# Side-chain substitutions in a nanobody against a protein adenylyltransferase

The nanobody considered here covers two neighboring stretches on the surface of its target, a protein adenylyltransferase. One is a loop leading into a helix that presents leucine and phenylalanine side chains. The other runs from a strand through a helix and loop, mixing nonpolar residues with serines and arginines. All structures and binding effects described below are computed predictions, with no experimental measurement behind them.

Target sequence: MTIPHIAIPRNKIVEFCRKWQIRELALFGSVLRDDFRPDSDIDVLVTFREEAKHTLFDLVHMEKELKEIFGREVDIVSRRGIESSRNYIRRNAILSSAEAVYAA

Starting nanobody sequence: EVQLVESGGGLVQPGRSLTLSCAASGFTLSNYIMGWYRQAPGKQRELVAAIRGSRADYADSVKGRFTISRDNAKNSIYLQMNSLRPEDTALYYCAADKEFGSFEKYWGQGTQVTVSS

In silico complex, binder last:
């Protein structure tokens, strides 16, 4: 799979997802569009295993690790979080446009 | 109507203890990812303790001194702060996240902790 604006280091992504109990990792937002800038953050949508019980500190660690993998700032959003959001316009936009780069 | 109300702050001498409380209303706290943050004057807000299910985690600067706990019957979380230091002086906030990325994050108004001689 090729994302037009960034390289995807697949071995590192697989290792990251297994470590953090992620069954799907997708990209969304400007990284998939022509308005992606050199200083843009990468928006990442993750689907955790149902039994995952990550804390706020785990999220900090995940974002730091993905920053090392992608070489830029990363914003992590969970699928469960987006699906529970009352902002249905944003929810629908993200879920309809996200492109998976890892699926277990 | 969702509320988080912190209490238990105050002025204490170094080496003493305080217990902070955060009571939630309008939602069931046990279904949320909970945390305590603090912000000292002129500094950025920082996460000091977090709890989800049976897991608790802490910032390195407070590990071994602070303990977060949850009482589901009282719909509350607590922060037991032992061996307080002047560097712990800050406004302490309780926060609740439903899920990462839900955009439903709730904050309390904060409770002041001042540690000085």
């Amino acid at each position: 799979m090729t994302i037009p604006h960034i390289a995807i280091p697949r071995n590192k992504i697989v290792e990251f997802c297994r470590k953090w109990q992620i069954r799907e990792l997708a990209l969304f937002g400007s990284v998939l569009r022509d308005d992606f800038r050199p200083d843009s953050d990468i928006d990442v949508l993750v689907t955790f295993r149902e039994e995952a019980k990550h804390t706020l500190f785990d999220l900090v660690h995940m974002e730091k690790e993905l920053k090392e993998i992608f070489g830029r700032e990363v914003d992590i959003v969970s699928r469960r979080g987006i699906e529970s959001s009352r902002n249905y316009i944003r929810r629908n936009a993200i879920l309809s446009s996200a492109e998976a780069v890892y699926a277990a | 109507e969702v509320q988080l109300v912190e209490s238990g702050g105050g002025l204490v001498q170094p080496g003493r203890s305080l217990t902070l409380s955060c009571a939630a209303s309008g939602f069931t706290l046990s279904n949320y990812i909970m945390g305590w943050y603090r912000q000292a004057p002129g500094k950025q807000r920082e996460l000091v303790a977090a709890i989800r299910g049976s897991r608790a985690d802490y910032a390195d600067s407070v590990k071994g001194r602070f303990t977060i706990s949850r009482d589901n019957a009282k719909n509350s979380i607590y922060l037991q702060m032992n061996s307080l230091r002047p560097e712990d002086t800050a406004l302490y906030y309780c926060a609740a996240d439903k899920e990462f990325g839900s955009f439903e994050k709730y904050w309390g108004q904060g409770t002041q902790v001042t540690v000085s001689s």

Residues are numbered sequentially along each chain, not by an antibody scheme. In the starting design, binder residues I33, Y37, L47, A50, D57 and A59 gather around target L56 and F57. The binder's third complementarity-determining region (CDR3) reaches from target H54 and L59 across the strand at S78 to the segment between R80 and R90.

## F100V

Binder F100, in CDR3, rests against target H54 and L59, while its backbone hydrogen bonds to target S78. Replacing it with valine is computed to be favorable, and this candidate becomes the best design so far.

V100 contacts target T55 and L59 and keeps a backbone hydrogen bond to S78, although binder E99 loses its salt bridge with target R80. A compact nonpolar side chain may fit here more easily than an aromatic ring.

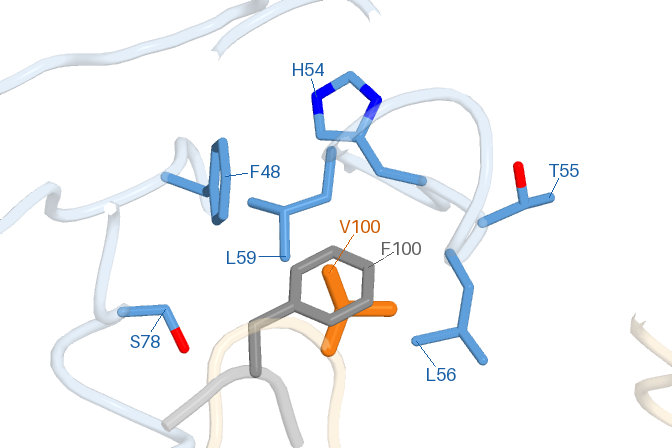
F100V, with the old side chain in gray, the new one in orange and target residues, including H54, T55, L59 and S78, in blue. The close-ups each come from a single predicted structure, whose polar contacts are dashed; the text counts only contacts that most of the models share.

## E104K

Binder E104, further along CDR3, lies against target S85 and hydrogen bonds to it. Reversing its charge with lysine is computed to be neutral, and the substitution is not kept.

K104 finds no lasting partner, and binder V100 loses contact with target L59. These losses carry no evident cost in this background.

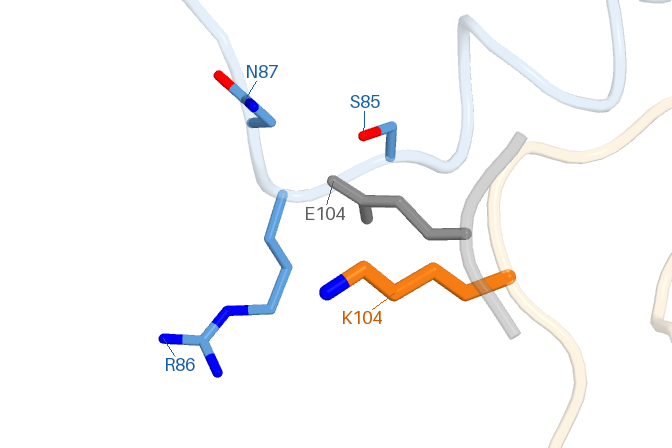
E104K beside target S85, R86 and N87.

## S102R

This candidate places arginine at CDR3 position 102, where serine only grazes target G81. The change is computed to be unfavorable.

R102 lies against target G81 and hydrogen bonds to S84, but binder V100 no longer meets target L59. Accommodating the long cationic side chain may cost more than its new contacts return.

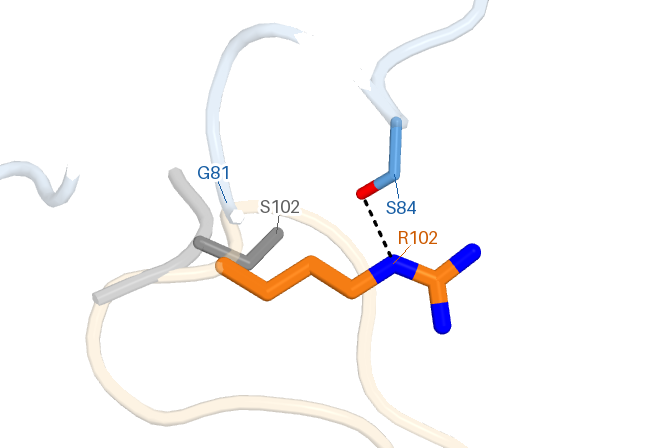
S102R with target G81 and S84.

## E99R

Binder E99, in CDR3, sits against the target helix at R80 and G81. Arginine in its place is computed to be strongly unfavorable.

The complex cannot be modelled reliably, so no new contacts can be assigned. Repulsion from target R80 is a plausible cause.

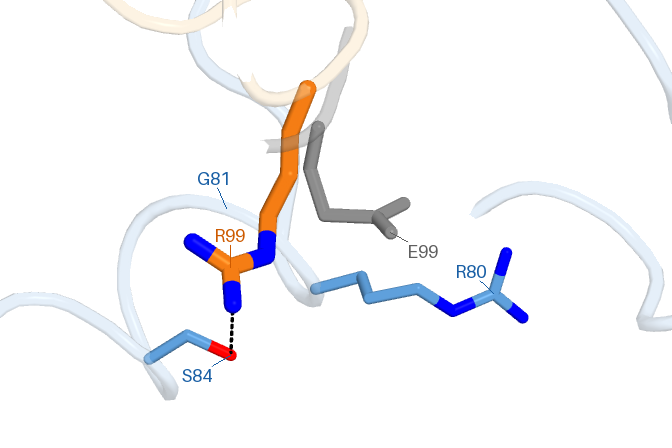
E99R with target R80, G81 and S84.

## V100K

Lysine next replaces binder V100, which touches target T55 and L59 and bonds through its backbone to S78. The computed effect is strongly unfavorable, and valine stays.

No dependable binding geometry emerges for this candidate. Presumably a charged group is poorly suited to a position beside the target's nonpolar L59.

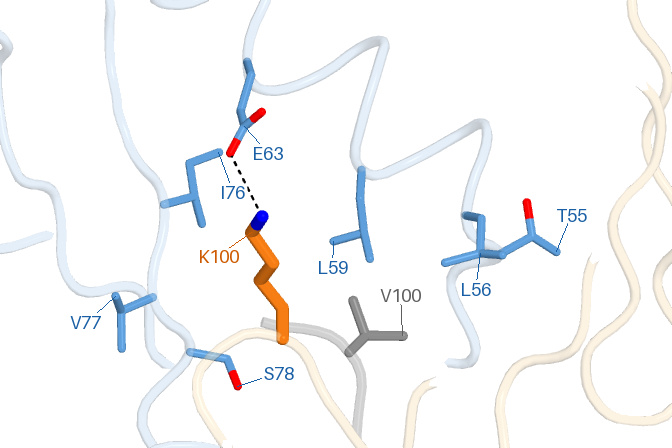
V100K among target T55, L56, L59, E63 and S78.

## E99D

Aspartate shortens binder E99, the neighbor of target R80 and G81, while preserving its charge. The candidate is computed to be about level with the best design so far, which keeps glutamate.

D99 contacts target R80 and forms a salt bridge with it, but no longer reaches G81. Taken with E99R, this suggests that charge matters more here than length, although the salt bridge brings no net gain.

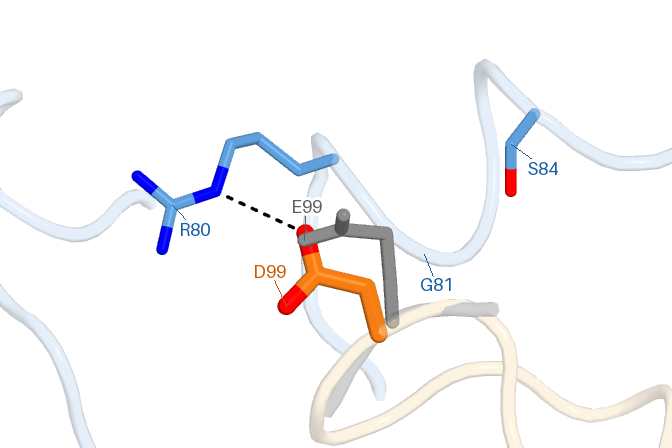
E99D near target R80, G81 and S84.

## G101F

Binder G101, in CDR3, meets the target strand through a hydrogen bond between its backbone and that of S78. Introducing phenylalanine is computed to make little difference, so glycine remains.

F101 preserves that bond and contacts target F48, L59, M62, E63, I76, V77 and S78, while binder E99 regains its salt bridge with target R80. The contacts do not explain why so much added packing yields no benefit.

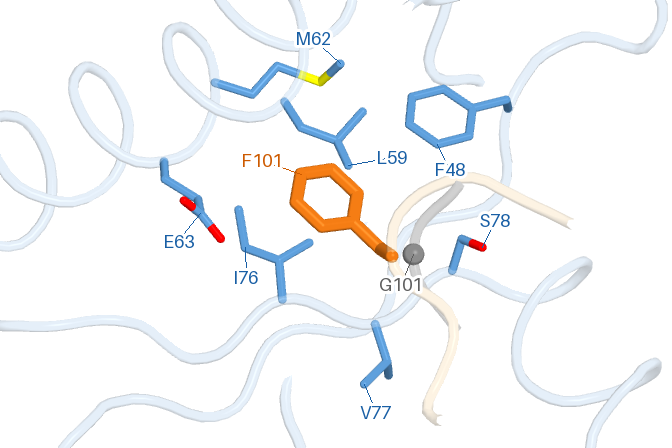
G101F among target F48, L59, M62, E63, I76, V77 and S78.

## A50Y

In CDR2, binder A50 offers only a methyl group to target L56 and F57. Its replacement by tyrosine is computed to be strongly favorable, making A50Y/F100V the best design so far.

Y50 keeps both contacts and extends to target T55, and binder E104 gains a hydrogen bond to target N87. The ring probably fills space that alanine leaves open, burying more of the hydrophobic patch at the start of the helix.

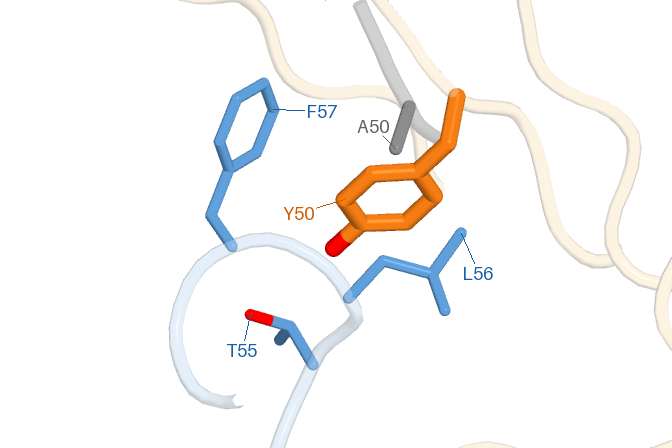
A50Y with target T55, L56 and F57.

## F103L

Binder F103, in CDR3, lies among target V77, I82, S85 and R90. Leucine at this position is computed to be favorable and is carried forward, giving A50Y/F100V/F103L.

L103 retains target V77, S85 and R90 and exchanges I82 for I94, while the bond from binder E104 to target N87 disappears. A branched aliphatic side chain may follow this surface more closely than a flat ring while remaining hydrophobic.

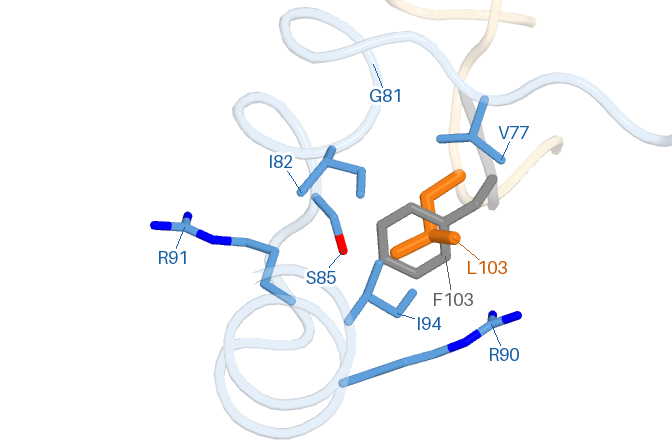
F103L among target V77, I82, S85, R90 and I94.

## R55K

In the best design so far, binder R55 of CDR2 makes only glancing contact with target T55. Exchanging it for lysine has no appreciable computed effect, and arginine is retained.

K55 has no persistent contact with the target, consistent with a peripheral position that contributes little with either basic residue.

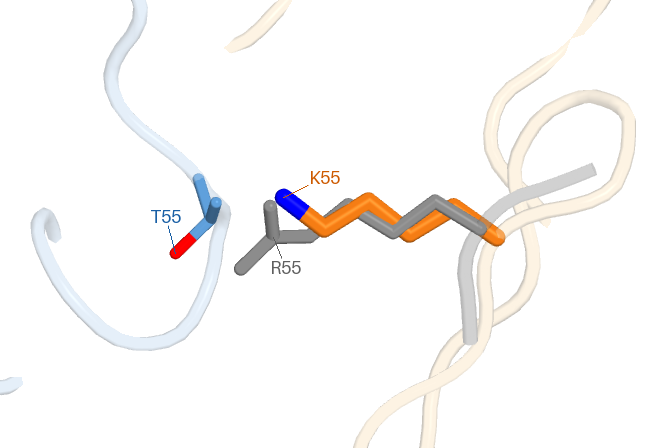
R55K near target T55.

## E104K in the A50Y/F100V/F103L background

Lysine again replaces binder E104, which still hydrogen bonds to target S85. In this setting the substitution is computed to be unfavorable.

As before, K104 has no stable partner. Losing the bond and placing a positive charge near target R86 and R90 could both contribute, but the contacts do not show why the same substitution is neutral in the earlier background.

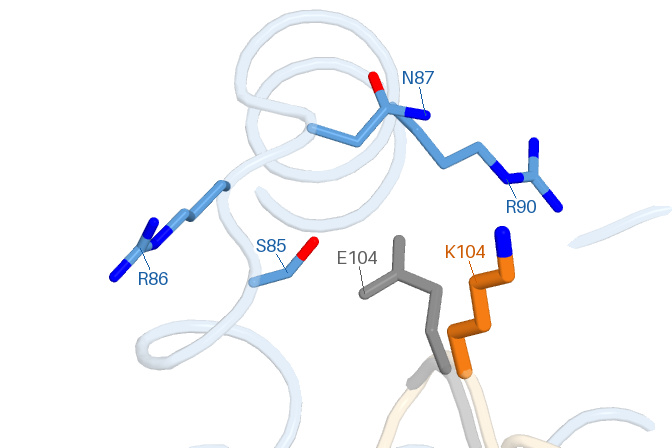
E104K with target S85, R86, N87 and R90.

## S102R in the A50Y/F100V/F103L background

Binder S102 now brushes target V77, G81 and S84. With arginine in its place, the candidate is computed to be strongly unfavorable.

R102 only skims target G81 and S84, without the hydrogen bond it makes in the earlier candidate. Both results suggest that its bulk or charge suits this helix poorly, though the contacts leave the size of the penalty unexplained.

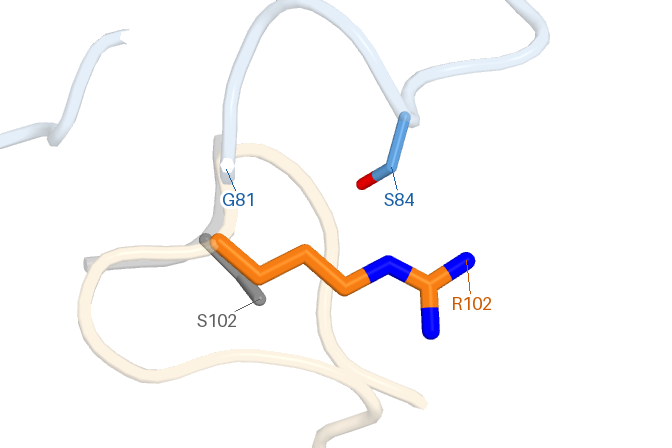
S102R beside target G81 and S84.

## I33V

Binder I33, in CDR1, leans on target L56, and valine shortens it by one carbon. This substitution is computed to be strongly unfavorable.

V33 still touches target L56, so no lost partner accounts for the result. The extra reach of isoleucine may be needed for close packing around that leucine.

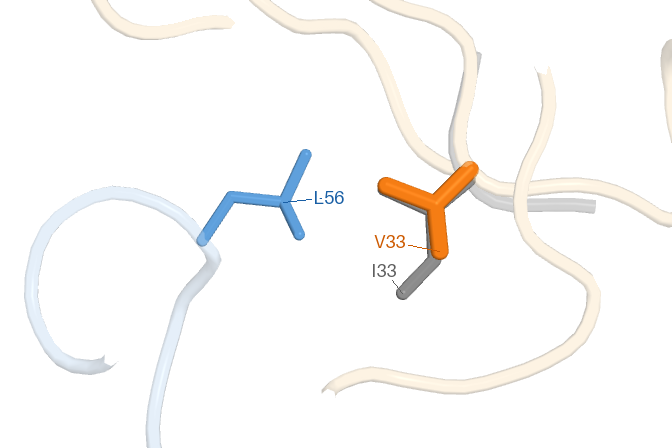
I33V next to target L56.

## G101D

Aspartate adds a charged side chain to binder G101, whose contact is a main-chain hydrogen bond with target S78. The outcome is computed to be strongly unfavorable.

D101 touches and hydrogen bonds to target S78 and forms a salt bridge with R80, but the bond between the backbones is gone. Binder V100 also loses its backbone bond to target S78 while gaining contact with L56. Binder Y50 loses target T55, and binder L103 trades target S85 for G81. Since phenylalanine is tolerated here, size alone is an unlikely cause. More probably, satisfying the carboxylate shifts the loop's backbone from its place on the strand.

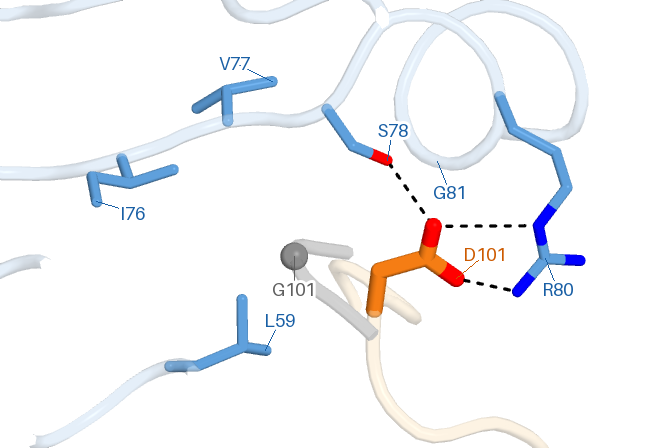
G101D with target L59, V77, S78, R80 and G81.

## L103T

Threonine, smaller and more polar, replaces binder L103 against target V77, S85, R90 and I94. This is computed to be unfavorable, so leucine stays.

T103 contacts target V77, I82 and R90 and adds a backbone hydrogen bond to R90, but gives up S85 and I94. Of the three residues examined here, only leucine reaches target I94, which may underlie its advantage.

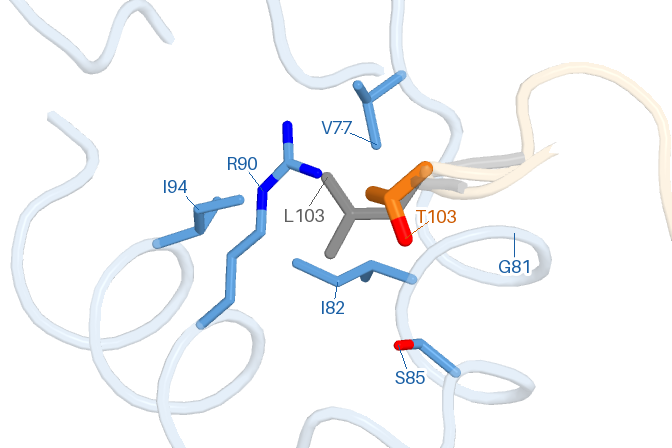
L103T among target V77, I82, S85, R90 and I94.

## V100E

Binder V100, still against target T55 and L59 and bonded through its backbone to S78, is changed to glutamate. The computed result is strongly unfavorable.

E100 keeps these interactions and adds target L56, while binder Y50 loses contact with target T55. Because lysine also fares badly, the likely cost is that of removing water from a charge of either sign in nonpolar surroundings.

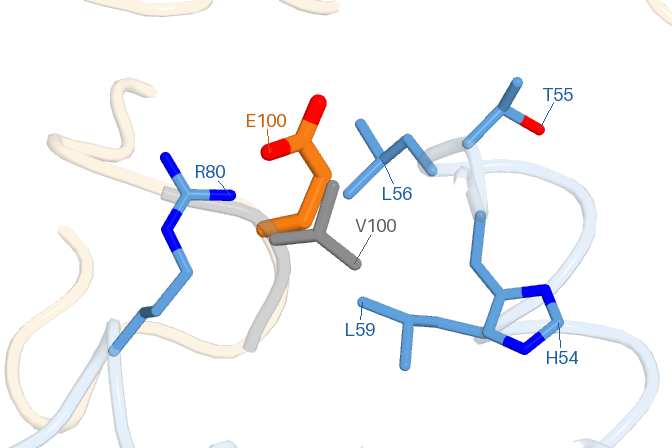
V100E with target H54, T55, L56, L59 and R80.

## E104H

Histidine takes the place of binder E104, the hydrogen-bond partner of target S85. The candidate is computed to be unfavorable and is not kept.

H104 instead rests on target R90 and hydrogen bonds to it. As with lysine in this background, giving up the acid and its bond to target S85 may be costly beside an arginine-bearing surface.

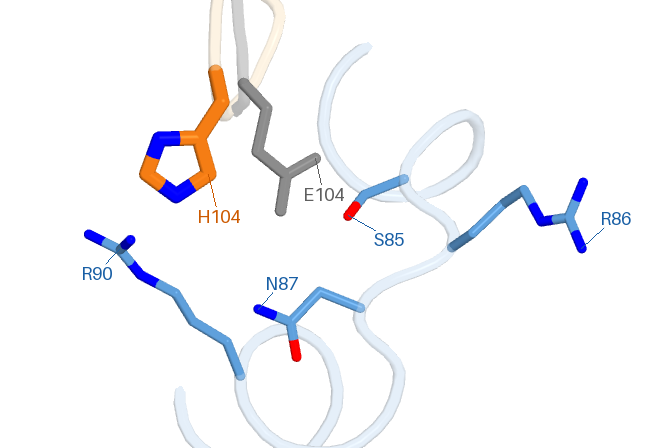
E104H beside target S85, R86, N87 and R90.

## A50Y/F100V/F103L and the preferences of the target

The best design overall carries A50Y/F100V/F103L. Together these substitutions are computed to be strongly favorable relative to the start, and the interface is predicted with confidence.

Final nanobody sequence: EVQLVESGGGLVQPGRSLTLSCAASGFTLSNYIMGWYRQAPGKQRELVAYIRGSRADYADSVKGRFTISRDNAKNSIYLQMNSLRPEDTALYYCAADKEVGSLEKYWGQGTQVTVSS

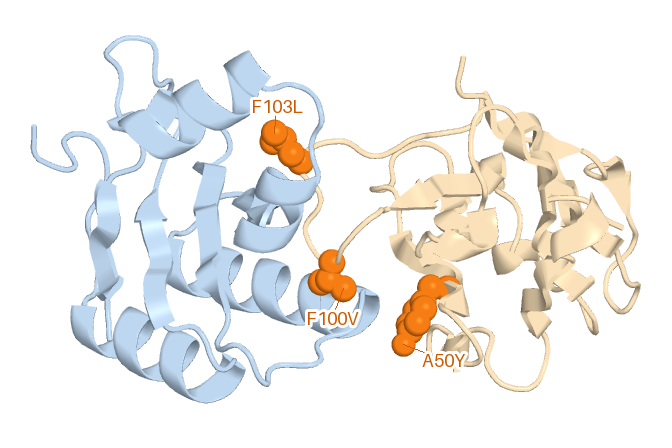
The whole final complex, with the target in pale blue, the binder in pale orange and the A50Y/F100V/F103L side chains as orange spheres.

The predictions favor a binder that closely covers target L56 and F57, with tyrosine at position 50 and isoleucine at 33, alongside framework L47. In CDR3 they favor aliphatic side chains of moderate size: valine at 100 against target T55 and L59, and leucine at 103 against target V77 and I94. Binder position 101 does best when it preserves the backbone bond to target S78, as glycine and phenylalanine both do. Acidic residues suit the polar margin, with glutamate or aspartate at 99 beside target R80 and glutamate at 104 beside target S85.

On the binder, the predictions disfavor either charge at 100, aspartate at 101, arginine at 99 or 102, valine at 33, threonine at 103 and, in the final background, lysine or histidine at 104. Additional hydrogen bonds or salt bridges do not by themselves improve predicted binding, particularly when nonpolar packing or backbone pairing is lost in exchange.